Fitting a minibinder to a Mycobacteroides DUF4440 protein

The surface this binder covers, on a DUF4440 domain-containing protein from Mycobacteroides, is made of a helical stretch, some strand residues and several loops. It mixes aromatic rings, prolines and aliphatic side chains with a few glutamates. The binder is a helical protein of 86 residues that meets it mainly through its third and fourth helices, with help from the first.

Target sequence: MTTSEYRPATTAEGHPAAWASAFNTLDPDNTDKFNSEDTIFIPEPGYVLKGPGPLRAAMQEFMNLGLPIQERIRHVYESNGIALVIVDWKVEGEANGEYVSLSGTGADVIQRGSDGRWRYLIDNPFGTA

Starting binder: MSEEEVEEIKERAKRIAKRLGVDTDRVISLVDRLIEAYREADDDDDDDSSIALQFAVFLFILYLRDNPDGDDDEALDFFLDIFRRR

This is the structural model for those sequences.
Amino acid sequence: MTTSEYRPATTAEGHPAAWASAFNTLDPDNTDKFNSEDTIFIPEPGYVLKGPGPLRAAMQEFMNLGLPIQERIRHVYESNGIALVIVDWKVEGEANGEYVSLSGTGADVIQRGSDGRWRYLIDNPFGTA
Amino acid sequence: MSEEEVEEIKERAKRIAKRLGVDTDRVISLVDRLIEAYREADDDDDDDSSIALQFAVFLFILYLRDNPDGDDDEALDFFLDIFRRR
């Protein structure tokens, strides 16, 4: 059921929940809306992906786990249309008869676009590792 | 996929395992099997597929960290099902 159209949030504080809703459709077309041409994704320290193809491929692999994500905001610090977001996330559930659980703490940077919507500038889900 | 690329993925997996506190011998043994399955199943040898494999390896190591009591063969079978996408 897609009642929200999965649009990026209009506030920095709303970005994690909006993104999580998009992620939980398990459709990378929805999370692609939360990126811009300048977005980088850091799947681990020192490994940087850029560009819509690589970002989508990496997100598809995360979604292939088939597990919904939960996020808990620790901090949002906003200045001049840029925000630092510290967020605890977890994907967990039953897959193939087994309980699976993965978690991390993201250190993300989001940016307000000219349309007033917040998108990732740096998507860094393991940034405190 | 070249043998040089495979070796780079394995070396990255060792570094990831050390950083995450997962036994490196365990990781490399299982990652070898995952990489072979990727090479068998992937007819599209572009940069996006190689990036997908590298991230899948990272997710697999993270899974091993967070499920230390799990059966390694079951863990590998789980990720092989995911990786062999229809």

Every structure here is a computed model, and every outcome is predicted from such models rather than measured. Each round makes one or two substitutions in the working design, the best so far, and is compared with it.

Round 1. What does Phe58Met do? The binder's Phe58, in helix 3, lies against the target's Pro43, Glu44 and Phe126.

Prediction: The score is essentially level, and the working design stays. Methionine still reaches Glu44 and Phe126, trading Pro43 for Pro45. A flexible nonpolar chain apparently covers this patch about as well as a ring.

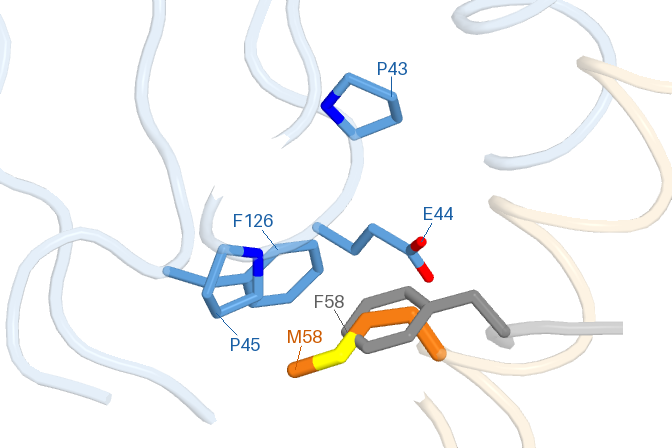
Phe58Met beside target Pro43, Glu44, Pro45 and Phe126, with the old side chain gray, the new one orange and target residues blue. In every panel, a dashed line is a polar contact in that particular model; the description keeps to bonds found in a majority of the models.

Round 2. How do Phe58His and Leu62Tyr fare together? Phe58 has the same partners as before, and Leu62, a turn further along, rests on the target's Leu102 and Phe126.

Prediction: There is no clear change, and neither is kept. His58 hydrogen-bonds to Glu44 but leaves Pro43 and Phe126, while Tyr62 retains the leucine's partners. The new bond may merely offset the lost packing.

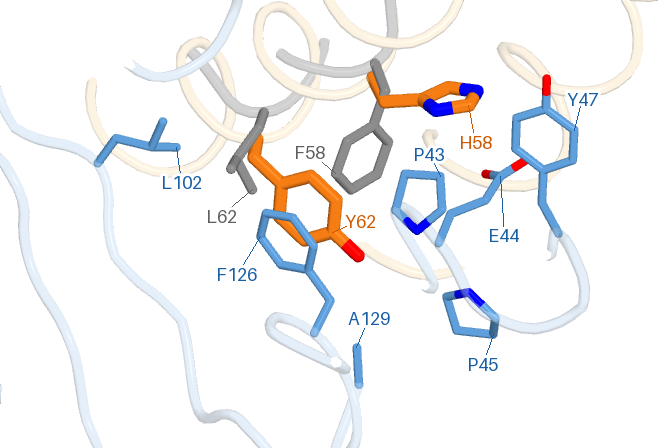
Phe58His and Leu62Tyr near target Pro43, Glu44, Leu102 and Phe126.

Round 3. What follows from Phe55Val? This helix 3 ring sits in the middle of the interface, touching the target's Phe41, Pro43, Ala58 and Phe62.

Prediction: A large predicted gain brings Val55 into the working design. Valine gives up Phe41, keeps the other partners and adds Glu61. Nearby, the binder's Ile51 now reaches Ala58, though it leaves Leu49, and its Gln54 settles against Glu44. The ring was probably too bulky to let the helix seat comfortably.

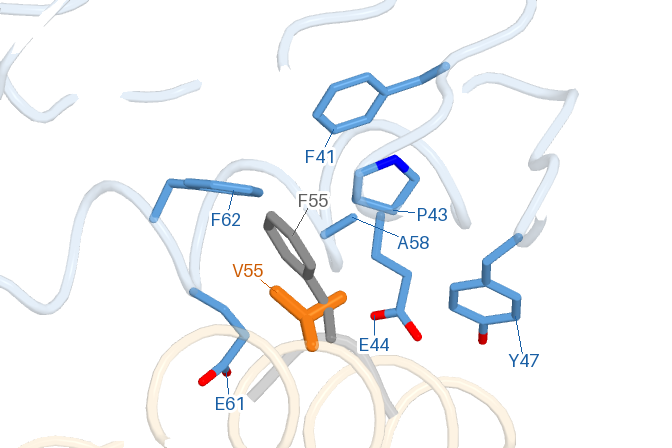
Phe55Val among target Phe41, Pro43, Ala58, Glu61 and Phe62.

Round 4. What about Ala52Tyr with Leu59Val? Both are in helix 3, where Ala52 touches the target's Glu61 and Leu59 touches Glu61 and Phe62.

Prediction: The pair is far inferior by the score and is discarded. Tyr52 adds contact with Ala57, while Val59 keeps Phe62 and exchanges Glu61 for Leu65. Tyrosine may crowd the target helix, or valine may fill leucine's space poorly, but the effects cannot be separated.

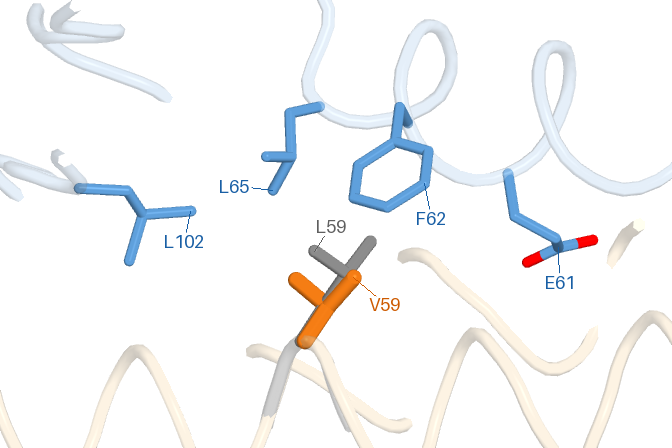
Leu59Val facing target Glu61, Phe62 and Leu65.

Round 5. Does Glu74Asp matter? The binder's Glu74, in helix 4, lies close to the target's Glu98, which is also negative.

Prediction: The result is about even, so Glu74 remains. Aspartate is shorter but still puts its charge near Glu98, presumably leaving any repulsion in place.

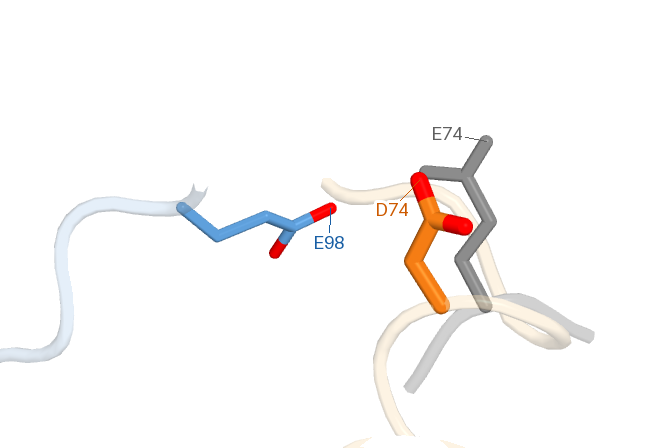
Glu74Asp near target Glu98.

Round 6. What comes of Leu20Tyr and Asp48Leu? Leu20, in helix 1, has no lasting contact with the target. Asp48, in the loop before helix 3, touches the target's Ala57.

Prediction: This version is superior by the score, and both substitutions are carried forward. Leu48 spreads over Gly53, Pro54 and Ala57, whereas Tyr20 only grazes Pro45 and Ala129. The binder's Ile51 regains Leu49, and its Arg85 hydrogen-bonds to the backbone of Asn64. Leucine plausibly suits this nonpolar patch better than a carboxylate, which prefers water, although neither substitution is tested alone.

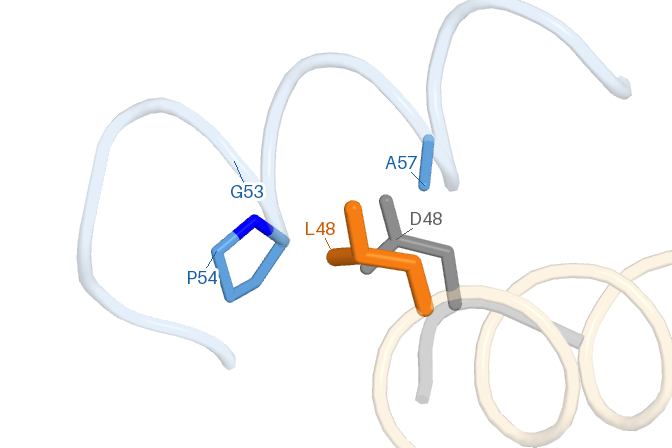
Asp48Leu over target Gly53, Pro54 and Ala57.

Round 7. Where do Phe78Trp and Asp81Glu lead? In helix 4, Phe78 lies across the target's Ala95, Asn96, Glu98 and Val100, and Asp81 just brushes Asn96.

Prediction: The design holds roughly steady, and both are set aside. Trp78 covers the same residues and adds a hydrogen bond to the backbone of Ala95, while Glu81 stays marginal. The bond from the binder's Arg85 to Asn64 disappears, so the changes may cancel.

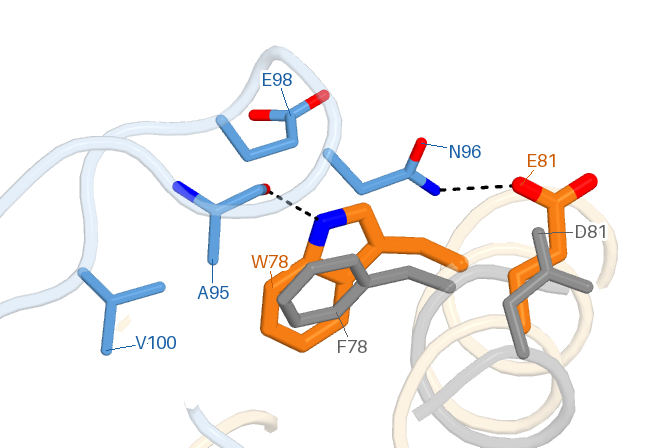
Phe78Trp and Asp81Glu beside target Ala95, Asn96, Glu98 and Val100.

Round 8. What happens with Arg12Tyr? This helix 1 arginine rests on the target's Tyr47, and in the starting design it also forms a salt bridge with Glu44.

Prediction: The predicted loss is large, and Arg12 stays. Tyrosine touches Glu44 and hydrogen-bonds to it, but leaves Tyr47, and the binder's Gln54 no longer lies against Glu44. A long, positive side chain seems better matched to an aromatic ring with an acid nearby. A new hydrogen bond is no guarantee of improvement.

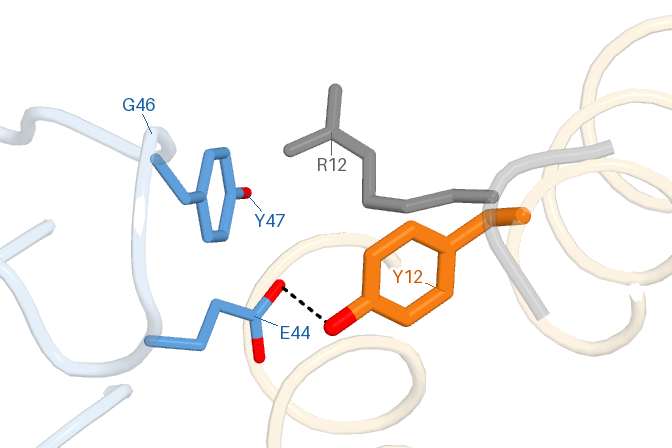
Arg12Tyr next to target Glu44, Gly46 and Tyr47.

Round 9. How does Phe58Arg play out? In the working design, the binder's Phe58 contacts the target's Glu44, Pro45 and Phe126.

Prediction: Arginine is inferior by a wide margin and is dropped. It touches Glu44 and Phe126, but leaves Pro45 and forms no salt bridge. The binder also loses hydrogen bonds from Gln54 to Glu44 and from Arg19 to the backbone of Ala129. Since methionine and, in a pair, histidine are tolerated here, the likely trouble is a long, fully charged group in a largely nonpolar spot.

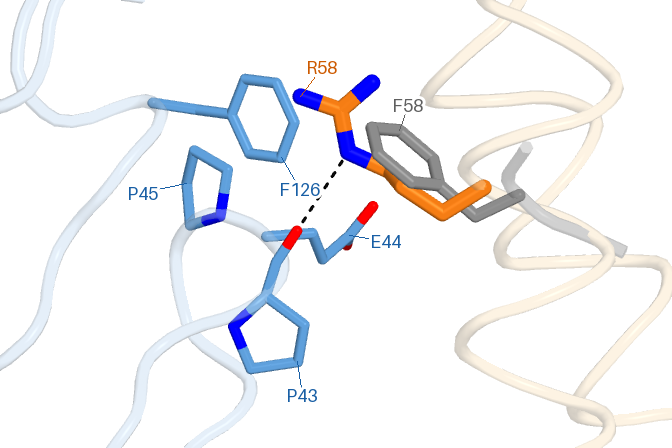
Phe58Arg among target Pro43, Glu44, Pro45 and Phe126.

Round 10. What does Ala52His bring? The binder's small Ala52 touches only Glu61 on the target helix.

Prediction: It brings a plain predicted gain, and His52 joins the working design. The ring lies along Ala57, Gln60 and Glu61, hydrogen-bonding to Glu61 and to the backbone of Ala57. The binder's Arg12 also bonds to the backbone of Pro45. Histidine's compact ring, with its two nitrogens, appears to fit these polar groups in a way that tyrosine does not in round 4.

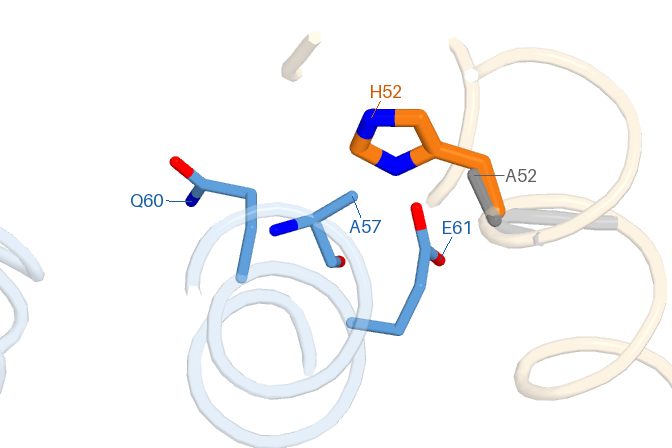
Ala52His against target Ala57, Gln60 and Glu61.

Round 11. What is the effect of Val55Ala plus Ala56Glu? The binder's Val55 contacts the target's Pro43, Ala58, Glu61 and Phe62, and Ala56 skims Glu61.

Prediction: The score hardly moves, and the working design is unchanged. Ala55 retains only Glu61, and Glu56 sets its own negative charge against that same residue. Both look unfavorable, so the contacts do not explain the tie. It does suggest that avoiding bulk at position 55 matters more than valine's particular contacts.

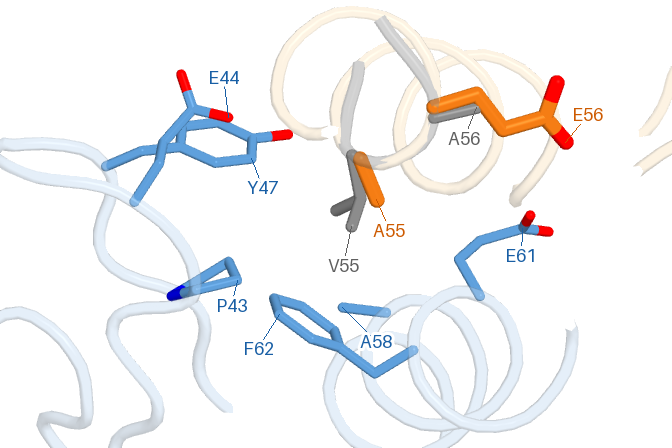
Val55Ala and Ala56Glu near target Pro43, Ala58, Glu61 and Phe62.

Round 12. How do Leu59Arg and Arg85Met turn out? The binder's Leu59 sits against the target's Glu61 and Phe62, while Arg85, at the end of helix 4, hydrogen-bonds to the backbone of Asn64.

Prediction: A large predicted loss rules out the pair. The model cannot place this binder reliably, so there are no new contacts to read. Forcing a charge against Phe62 is a plausible cause, but methionine also cannot make arginine's hydrogen bond. Leu59 is replaced in round 4 too, which makes it a suspect in both losses without settling either.

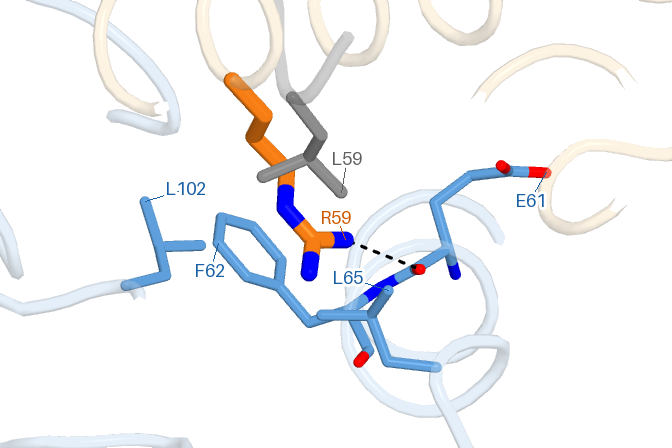
Leu59Arg with target Glu61, Phe62 and Leu65.

Round 13. What does Ile51Val change? The binder's Ile51, early in helix 3, contacts the target's Leu49, Pro54, Ala57 and Ala58.

Prediction: The two designs are about equal by the score, and isoleucine stays. Valine, one carbon smaller, lets go of Pro54 and holds the rest, which seems sufficient. The binder's Arg12 loses a salt bridge to Glu44 and picks up a hydrogen bond to the backbone of Gly46.

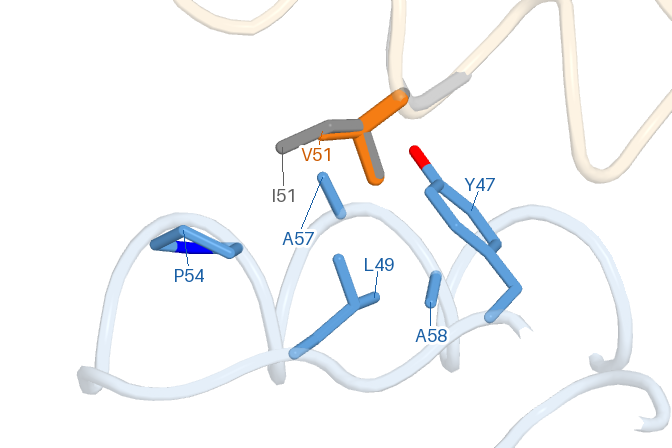
Ile51Val beside target Leu49, Pro54, Ala57 and Ala58.

Round 14. What results from Ile82Val and Phe83Leu? Near the end of helix 4, Ile82 leans on the target's Asn64 and Leu65, and Phe83 has only a glancing contact with Glu61.

Prediction: The pair is superior by the score and enters the working design. Val82 stays against Asn64 and adds a hydrogen bond to it through its own backbone. It leaves Leu65, which the binder's Phe78 now touches, while Leu83 remains peripheral. Smaller side chains may let the helix end settle better, though the credit cannot be divided. Arg12 loses its bonds to Glu44 and Pro45, so the gain does not depend on them.

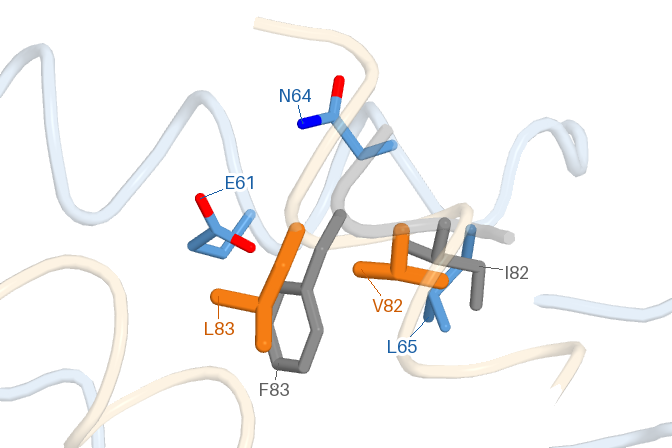
Ile82Val and Phe83Leu near target Glu61, Asn64 and Leu65.

Round 15. How does Ile51Val behave in this new setting? The binder's Ile51 still touches the target's Leu49, Pro54, Ala57 and Ala58.

Prediction: Again it is close to a tie, and Ile51 is retained. Valine once more gives up only Pro54, supporting the idea that either branched side chain serves.

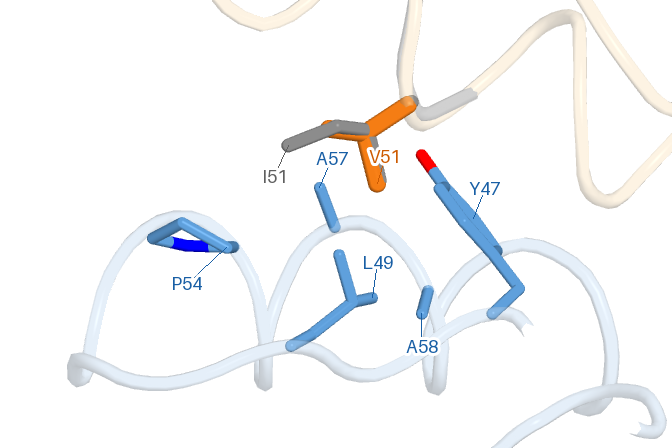
Ile51Val with target Tyr47, Leu49, Pro54, Ala57 and Ala58.

Round 16. And what of Ile16Ser? The binder's Ile16, in helix 1, only brushes the target's Glu44.

Prediction: No clear gain or loss emerges, so Ile16 stays. Serine is just as marginal, and although the binder's Arg19 loses its hydrogen bond to Ala129, this edge of the interface appears forgiving.

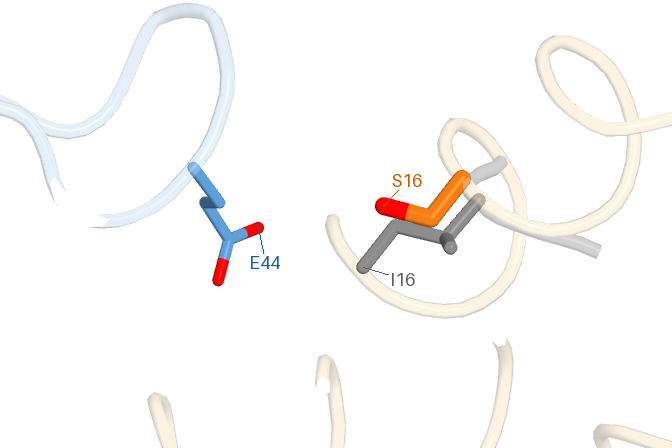
Ile16Ser near target Glu44.

The best design overall is the one from round 14, carrying Leu20Tyr, Asp48Leu, Ala52His, Phe55Val, Ile82Val and Phe83Leu. It is far superior to the start by the score, and its interface is modelled with confidence.

Final binder: MSEEEVEEIKERAKRIAKRYGVDTDRVISLVDRLIEAYREADDDDDDLSSIHLQVAVFLFILYLRDNPDGDDDEALDFFLDVLRRR

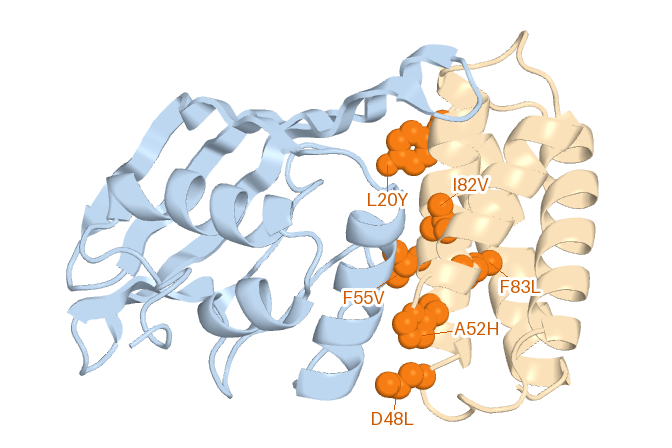
The final complex, with the target pale blue, the binder pale orange and side chains that differ from the start as orange spheres.

For this target, the predictions favor a binder whose third helix carries the interface with carefully sized side chains. Position 55 wants something small, such as valine, against the target's Pro43, Ala58 and Phe62. Position 52 benefits from histidine bonding to Ala57 and Glu61, and position 51 takes isoleucine or valine. Phenylalanine or methionine suits position 58 beside the target's Phe126, and leucine is the safest choice at 59.

Around that core, the models favor the binder's Arg12 on the target's Tyr47 and, on the evidence of paired substitutions, Leu48 over Pro54 and the smaller Val82 and Leu83 at the end of helix 4. An aromatic ring at binder position 78 covers Ala95 and Asn96. The predictions argue against phenylalanine at 55, arginine at 58 and tyrosine at 12, and, less certainly, against replacing Leu59 or putting tyrosine at 52.